Biochemist: The target is an endonuclease domain-containing protein from Bacteroidota, possibly just one domain of it.

Target sequence: MGENEYLGMHAGAKPELFRFAEKLRANMTEAEQMLWEFLRLKPEGFKFRRQHPFGRYILDFYCHRAKLAIEIDGKYHELPEQKKLDGIRTNDLVSSGIQEIRFTNGDVINQFEEVKIVILSHLA

Starting minibinder sequence: QKTRKEKKKAVKEAYKEYKAAAKKAKREGKIDKKEIDRLEKKFDEALKEVEGIDPEFVAYMIDEEEKILELLQ

Co-folded model of the target and the binder:
Amino acid sequence: MGENEYLGMHAGAKPELFRFAEKLRANMTEAEQMLWEFLRLKPEGFKFRRQHPFGRYILDFYCHRAKLAIEIDGKYHELPEQKKLDGIRTNDLVSSGIQEIRFTNGDVINQFEEVKIVILSHLA
Amino acid sequence: QKTRKEKKKAVKEAYKEYKAAAKKAKREGKIDKKEIDRLEKKFDEALKEVEGIDPEFVAYMIDEEEKILELLQ
């Protein structure tokens, strides 16, 4: 197991990334707000953090106890070039011991009960 | 408006209260959920005020909070 890249919850994220994350928290999308209203209640006792700096990334939602990152993708994430970048991000997170699940904005807004079921299945 | 030093002090004080309550709950085998939730919220709110000011301190305090969460598991 890689020791130094897994020491803190932020994997050496630099100060400017924290400042950017603060701006994102102040300007959450509708889907992010809906999901946060569920996650902030600590489902199954698991505490989530939002817009969490990690390495060179900002994770939309992160639970350290579960090593689970949850991403809400905008419509541009369905473009082929964006899917390649998402794959690189996923591989980086996996190498750090973090599993990642992804939802579209439509998934969260229109299929929220199914989104909750998937999230809960990853917390056990 | 609080200074940078005062904001960090508020985080440390909230942390001490939160940790003390978590240690008490572990010793007694019983969690006062209302008090724990109040203290967690107080700590989280204090931490938000320092977020953009001192990210290394924020990262450290979040690591310390995870130790509290482990005590309460």

Structural biologist: All the structures and outcomes here are computed predictions, and none has been tested experimentally.

Biochemist: Does swapping the binder's E66 for aspartate, E66D, weaken or strengthen binding?

Structural biologist: It weakens predicted binding. E66, on helix 3, rests against the target's M9 and H64 and forms a salt bridge with its R49. Aspartate keeps the charge but is a carbon shorter, so reach may be the problem. The variant has no reliable pose to confirm that.

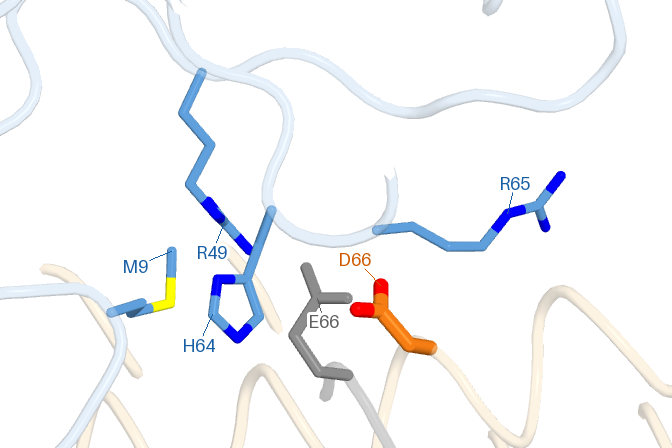
E66D beside target M9, R49, H64 and R65, with the old side chain gray, the new one orange and target residues blue. Here and below, any dashes link polar atoms that lie close in one sampled model; the text counts only contacts that most of the models share.

Biochemist: How do A59E and L69A together affect affinity?

Structural biologist: Predicted affinity drops sharply. Both sit on helix 3, where A59 nestles against the target's H10 and F18, and L69 lies along its K47. One swap puts a charge into a snug spot and the other removes a hydrophobic surface. Either could hurt, and no convincing complex emerges.

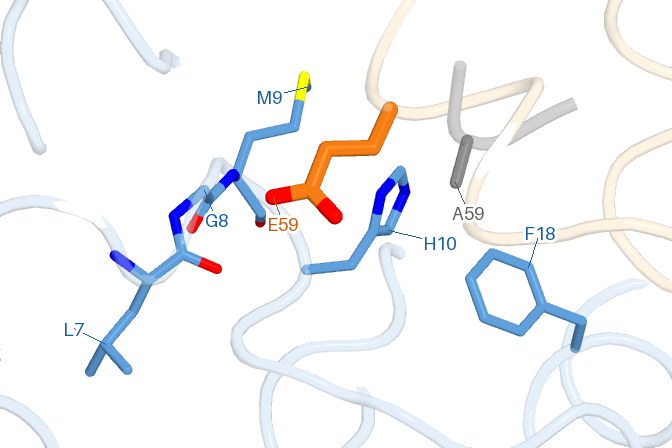
A59E with target L7, G8, M9, H10 and F18.

Biochemist: Is a variant with E66M and Q73W a stronger or weaker binder than the baseline?

Structural biologist: Weaker, by prediction, with an uncertain pose. Methionine cannot pair with the target's R49 as E66 does, and tryptophan adds bulk at the binder's tip, where Q73 touches the target's R65. Their effects can't be separated.

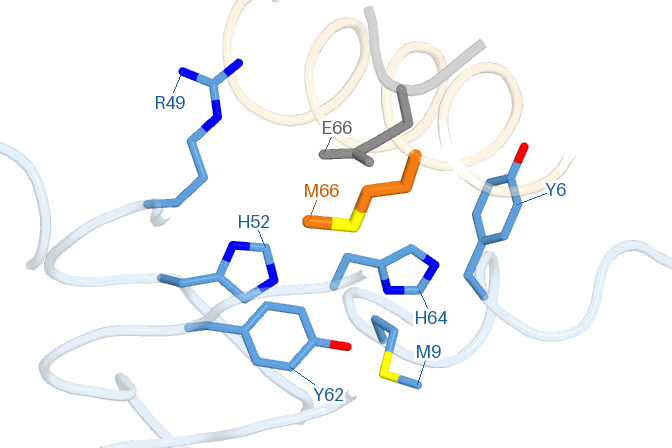
E66M with target Y6, M9, R49, H52, Y62 and H64.

Biochemist: Relative to the baseline, is E40V tighter or looser?

Structural biologist: It is predicted to be much looser. E40, on helix 2, lies against the target's K42 and K47 and forms salt bridges with both. Valine is short and uncharged, and the binder no longer docks convincingly. Since this swap comes alone, it suggests that glutamate's pairing with those lysines is an anchor.

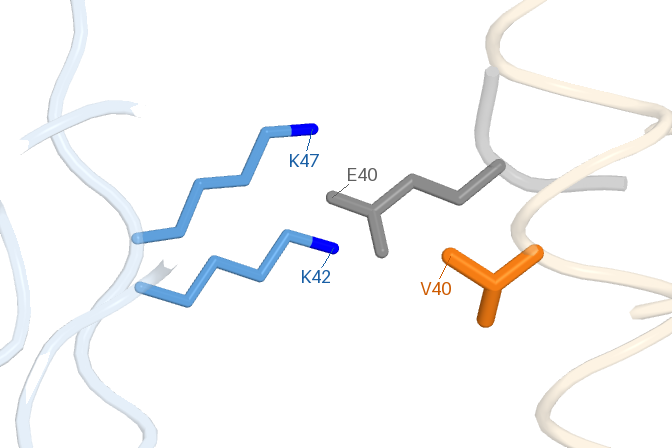
E40V with target K42 and K47.

Biochemist: What's the binding outcome of A59N with E66Y?

Structural biologist: No meaningful shift is predicted, so the baseline stays. N59 touches the target's P53 instead of H10 and F18. Y66 gives up the R49 salt bridge, but hydrogen-bonds to the target's H52 and sits against its H52, Y62 and H64.

Meanwhile the binder's D44 picks up R49, and its E70 touches and hydrogen-bonds to H64. Its I62 loses the target's M9, and its L69 loses K47. Gains and losses seem to cancel, so E66 is replaceable in at least this combination.

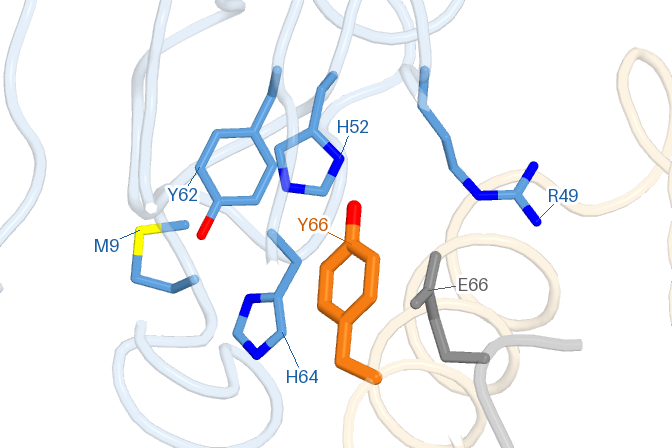
E66Y with target M9, R49, H52, Y62 and H64.

Biochemist: What happens to binding when the binder carries E40Q and E66L?

Structural biologist: Predicted binding deteriorates, and the pose is unreliable. Glutamine keeps E40's shape but not its charge toward the target's K42 and K47, while leucine drops E66's pairing with the target's R49. Lost attraction is a plausible cause, though I can't apportion it.

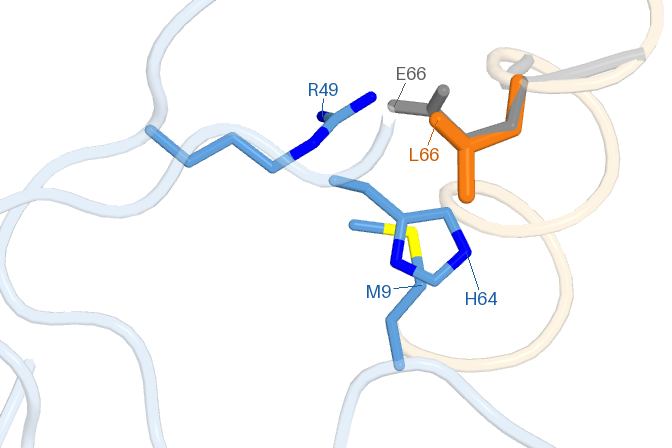
E66L with target M9, R49 and H64, the variant overlaid on the earlier design's pose.

Biochemist: Do E40K and P55Y weaken or strengthen binding?

Structural biologist: They weaken it greatly in the prediction, leaving no credible pose. Lysine at 40 would face the target's K42 and K47 with a like charge. P55, early in helix 3, fits against the target's P15 and F18, where tyrosine may be too large. Repulsion would fit the other results at 40, but this step doesn't isolate it.

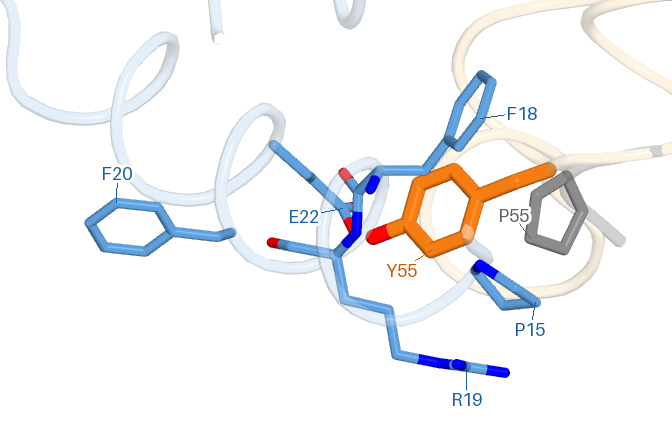
P55Y with target P15, F18, R19, F20 and E22, the variant overlaid on the earlier design's pose.

Biochemist: What effect do E51Y and E65K have on affinity?

Structural biologist: Computed affinity falls steeply, with no dependable pose. E51, on helix 2, has a mixed setting, paired with the target's R25 but near its negative E22. E65, on helix 3, forms salt bridges with the target's K47 and R49. Reversing that charge looks costly, though the tyrosine may contribute too.

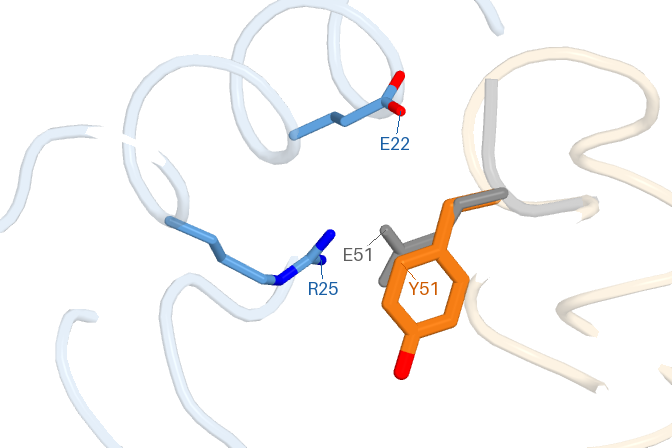
E51Y with target E22 and R25, the variant overlaid on the earlier design's pose.

Biochemist: Is the variant with I62E and E65D stronger or weaker than the baseline?

Structural biologist: Stronger, as predicted, and it becomes the baseline. I62, on helix 3, lies against the target's M9, H10 and R49. Glutamate loses M9 but keeps touching H10, hydrogen-bonds to it and forms a salt bridge with R49, making use of polar groups that isoleucine cannot pair with. D65 still pairs with the target's K47 and R49, while the binder's E40 fits less closely against K42.

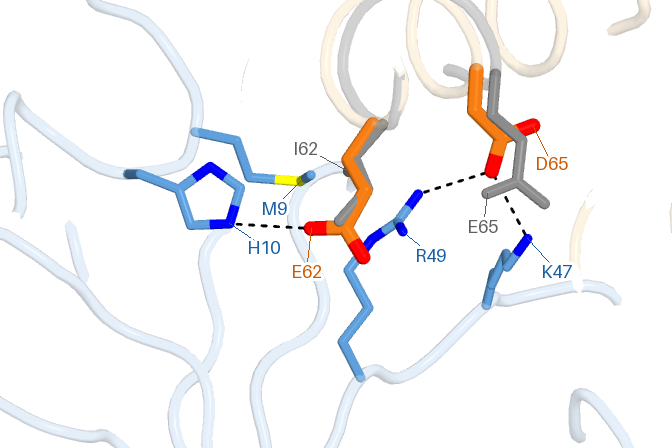
I62E and E65D with target M9, H10, K47 and R49.

Biochemist: Against that baseline, is A59T tighter or looser?

Structural biologist: Far looser in the prediction, with no trustworthy pose. Threonine's branch may crowd the target's H10 and F18, where alanine fits. The larger asparagine is tolerated alongside E66Y, but there it touches the target's P53 instead, so the limit may apply to this particular arrangement.

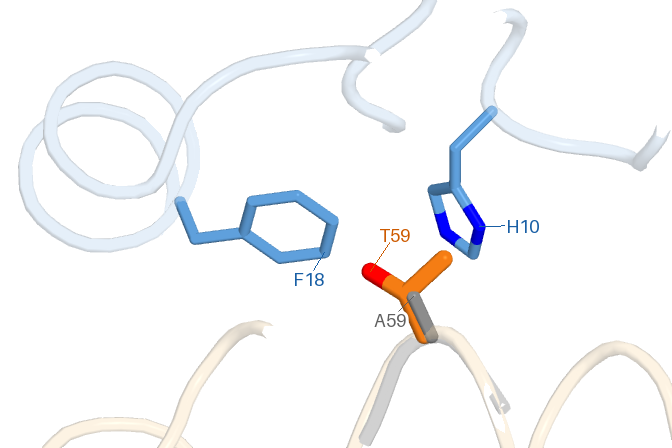
A59T with target H10 and F18, the variant overlaid on the earlier design's pose.

Biochemist: What's the outcome for binding with E66P?

Structural biologist: A large predicted reduction, and the docking is uncertain. Proline cannot reproduce glutamate's salt bridge to the target's R49 and is unlikely to fill its place against M9 and H64. It also lacks the backbone NH that a helix relies on, so it may distort helix 3.

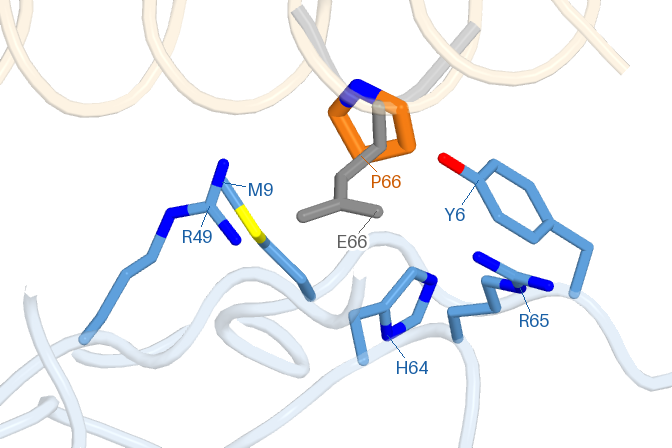
E66P with target Y6, M9, R49, H64 and R65.

Biochemist: What happens to binding with D65E?

Structural biologist: Binding is expected to improve, so this is the new baseline. Both acids pair with the target's K47 and R49, but the longer glutamate also lies against K47. The binder's E40 regains its close fit with the target's K42, and its D63 touches the target's G8.

Position 65 is now back to its starting residue, leaving I62E as the only change. That credits the earlier predicted gain to I62E.

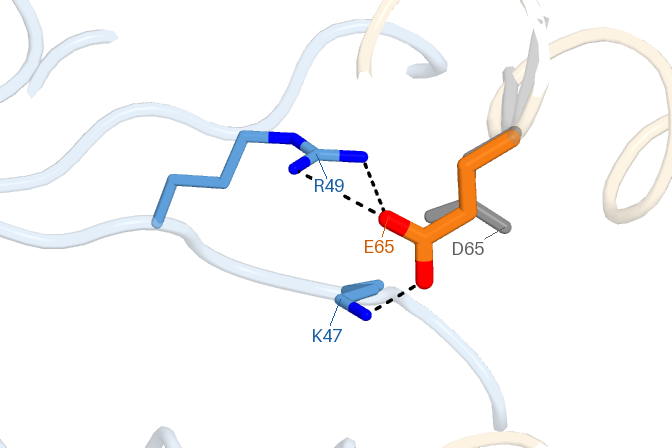
D65E with target K47 and R49.

Biochemist: Do K48E and E51M together weaken or strengthen binding?

Structural biologist: They strengthen predicted binding, and both carry forward. On helix 2, K48 sits near the target's like-charged R50, whereas E48 forms salt bridges with R50 and R25. M51 gives up E51's salt bridge to R25 but removes the negative charge beside the target's E22, and it spreads across the target's F18, A21, E22, R25 and P53.

The swaps look complementary, with 48 taking over the charge pairing as 51 fills a partly hydrophobic patch, but neither is tested alone. The binder's E62 fits less closely against R49, and its D63 loses the G8 contact.

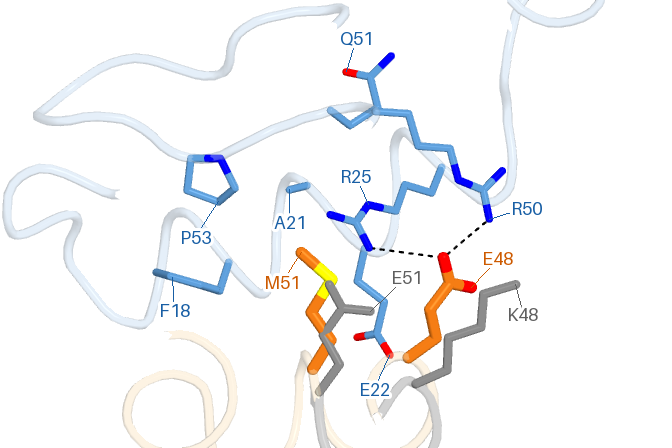
E51M and K48E with target F18, A21, E22, R25, R50, Q51 and P53.

Biochemist: How does affinity respond to D37E with E48L?

Structural biologist: Predicted affinity decreases. D37, on helix 2, pairs with the target's K42, but E37 finds no lasting contact despite having the same charge. L48 leans on the target's R25 without the salt bridges to R25 and R50, and the binder's M51 loses touch with E22. Lost charge pairing at either site could explain it.

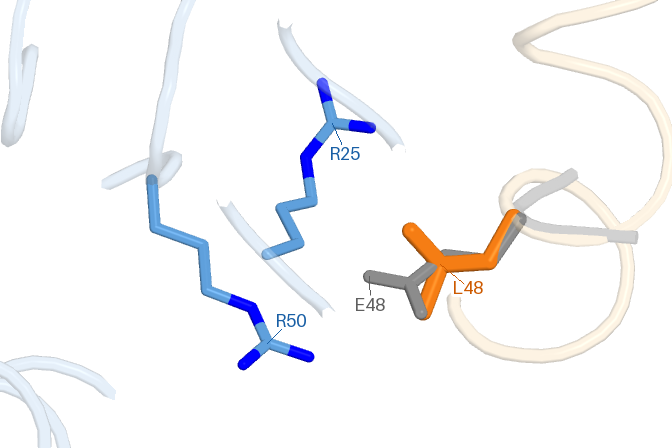
E48L with target R25 and R50.

Biochemist: Is a binder with D37F and E48P stronger or weaker than the baseline?

Structural biologist: Much weaker, according to the prediction. F37 loses the salt bridge to the target's K42 and gains nothing steady. P48 only grazes the target's E22 and R25, and the binder's E40 no longer lies against K47. Beyond the missing charges, proline may disturb helix 2, which could explain the steeper drop.

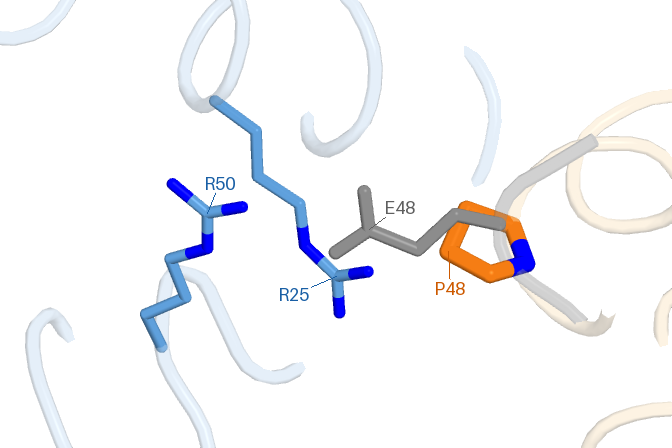
E48P with target R25 and R50.

Biochemist: Relative to the baseline, do E62D and E66F make a tighter or looser binder?

Structural biologist: A far looser one is predicted, and the binder shifts position. D62 leaves the target's H10 and R49 to pair with its R25 and R50, also making a backbone hydrogen bond with R25 and touching W36. F66 leaves the target's M9, R49 and H64 for the patch of F18, A21, E22, R25 and P53 that M51 covers in the baseline. The new contacts look reasonable, but apparently don't make up for the original arrangement.

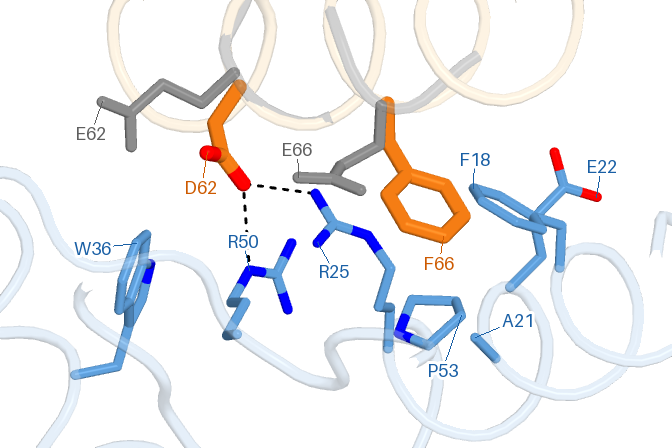
E66F and E62D with target F18, A21, E22, R25, W36, R50 and P53, the old binder overlaid on the new pose.

Biochemist: Which design comes out best overall?

Structural biologist: The one carrying K48E, E51M and I62E. Its predicted binding is far better than the starting design's, and its interface is modelled with confidence.

Final sequence: QKTRKEKKKAVKEAYKEYKAAAKKAKREGKIDKKEIDRLEKKFDEALEEVMGIDPEFVAYMEDEEEKILELLQ

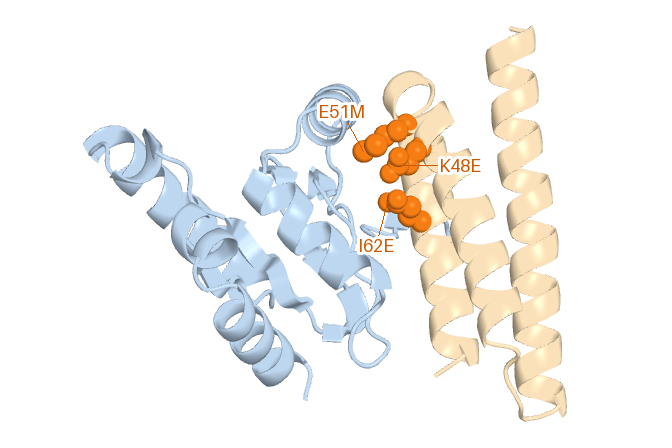
The final complex, with the target pale blue, the binder pale orange and side chains that differ from the start as orange spheres.

Biochemist: So what does this target want from a binder?

Structural biologist: The predictions favor acidic side chains on helices 2 and 3 facing its lysines and arginines. The binder's D37, E40 and D44 serve the target's K42 and K47, its E48 serves R25 and R50, and its E62, E65 and E66 gather around R49, with E62 also hydrogen-bonding to H10. Length matters too, as glutamate beats aspartate at both 65 and 66.

Around the target's F18, they favor nonpolar contact from the binder's M51, P55, V58 and A59, with 59 kept small in this pose. They argue against positive charge facing the basic residues, proline within the helices at 48 or 66, and removing an acid's salt bridges without new contacts to compensate.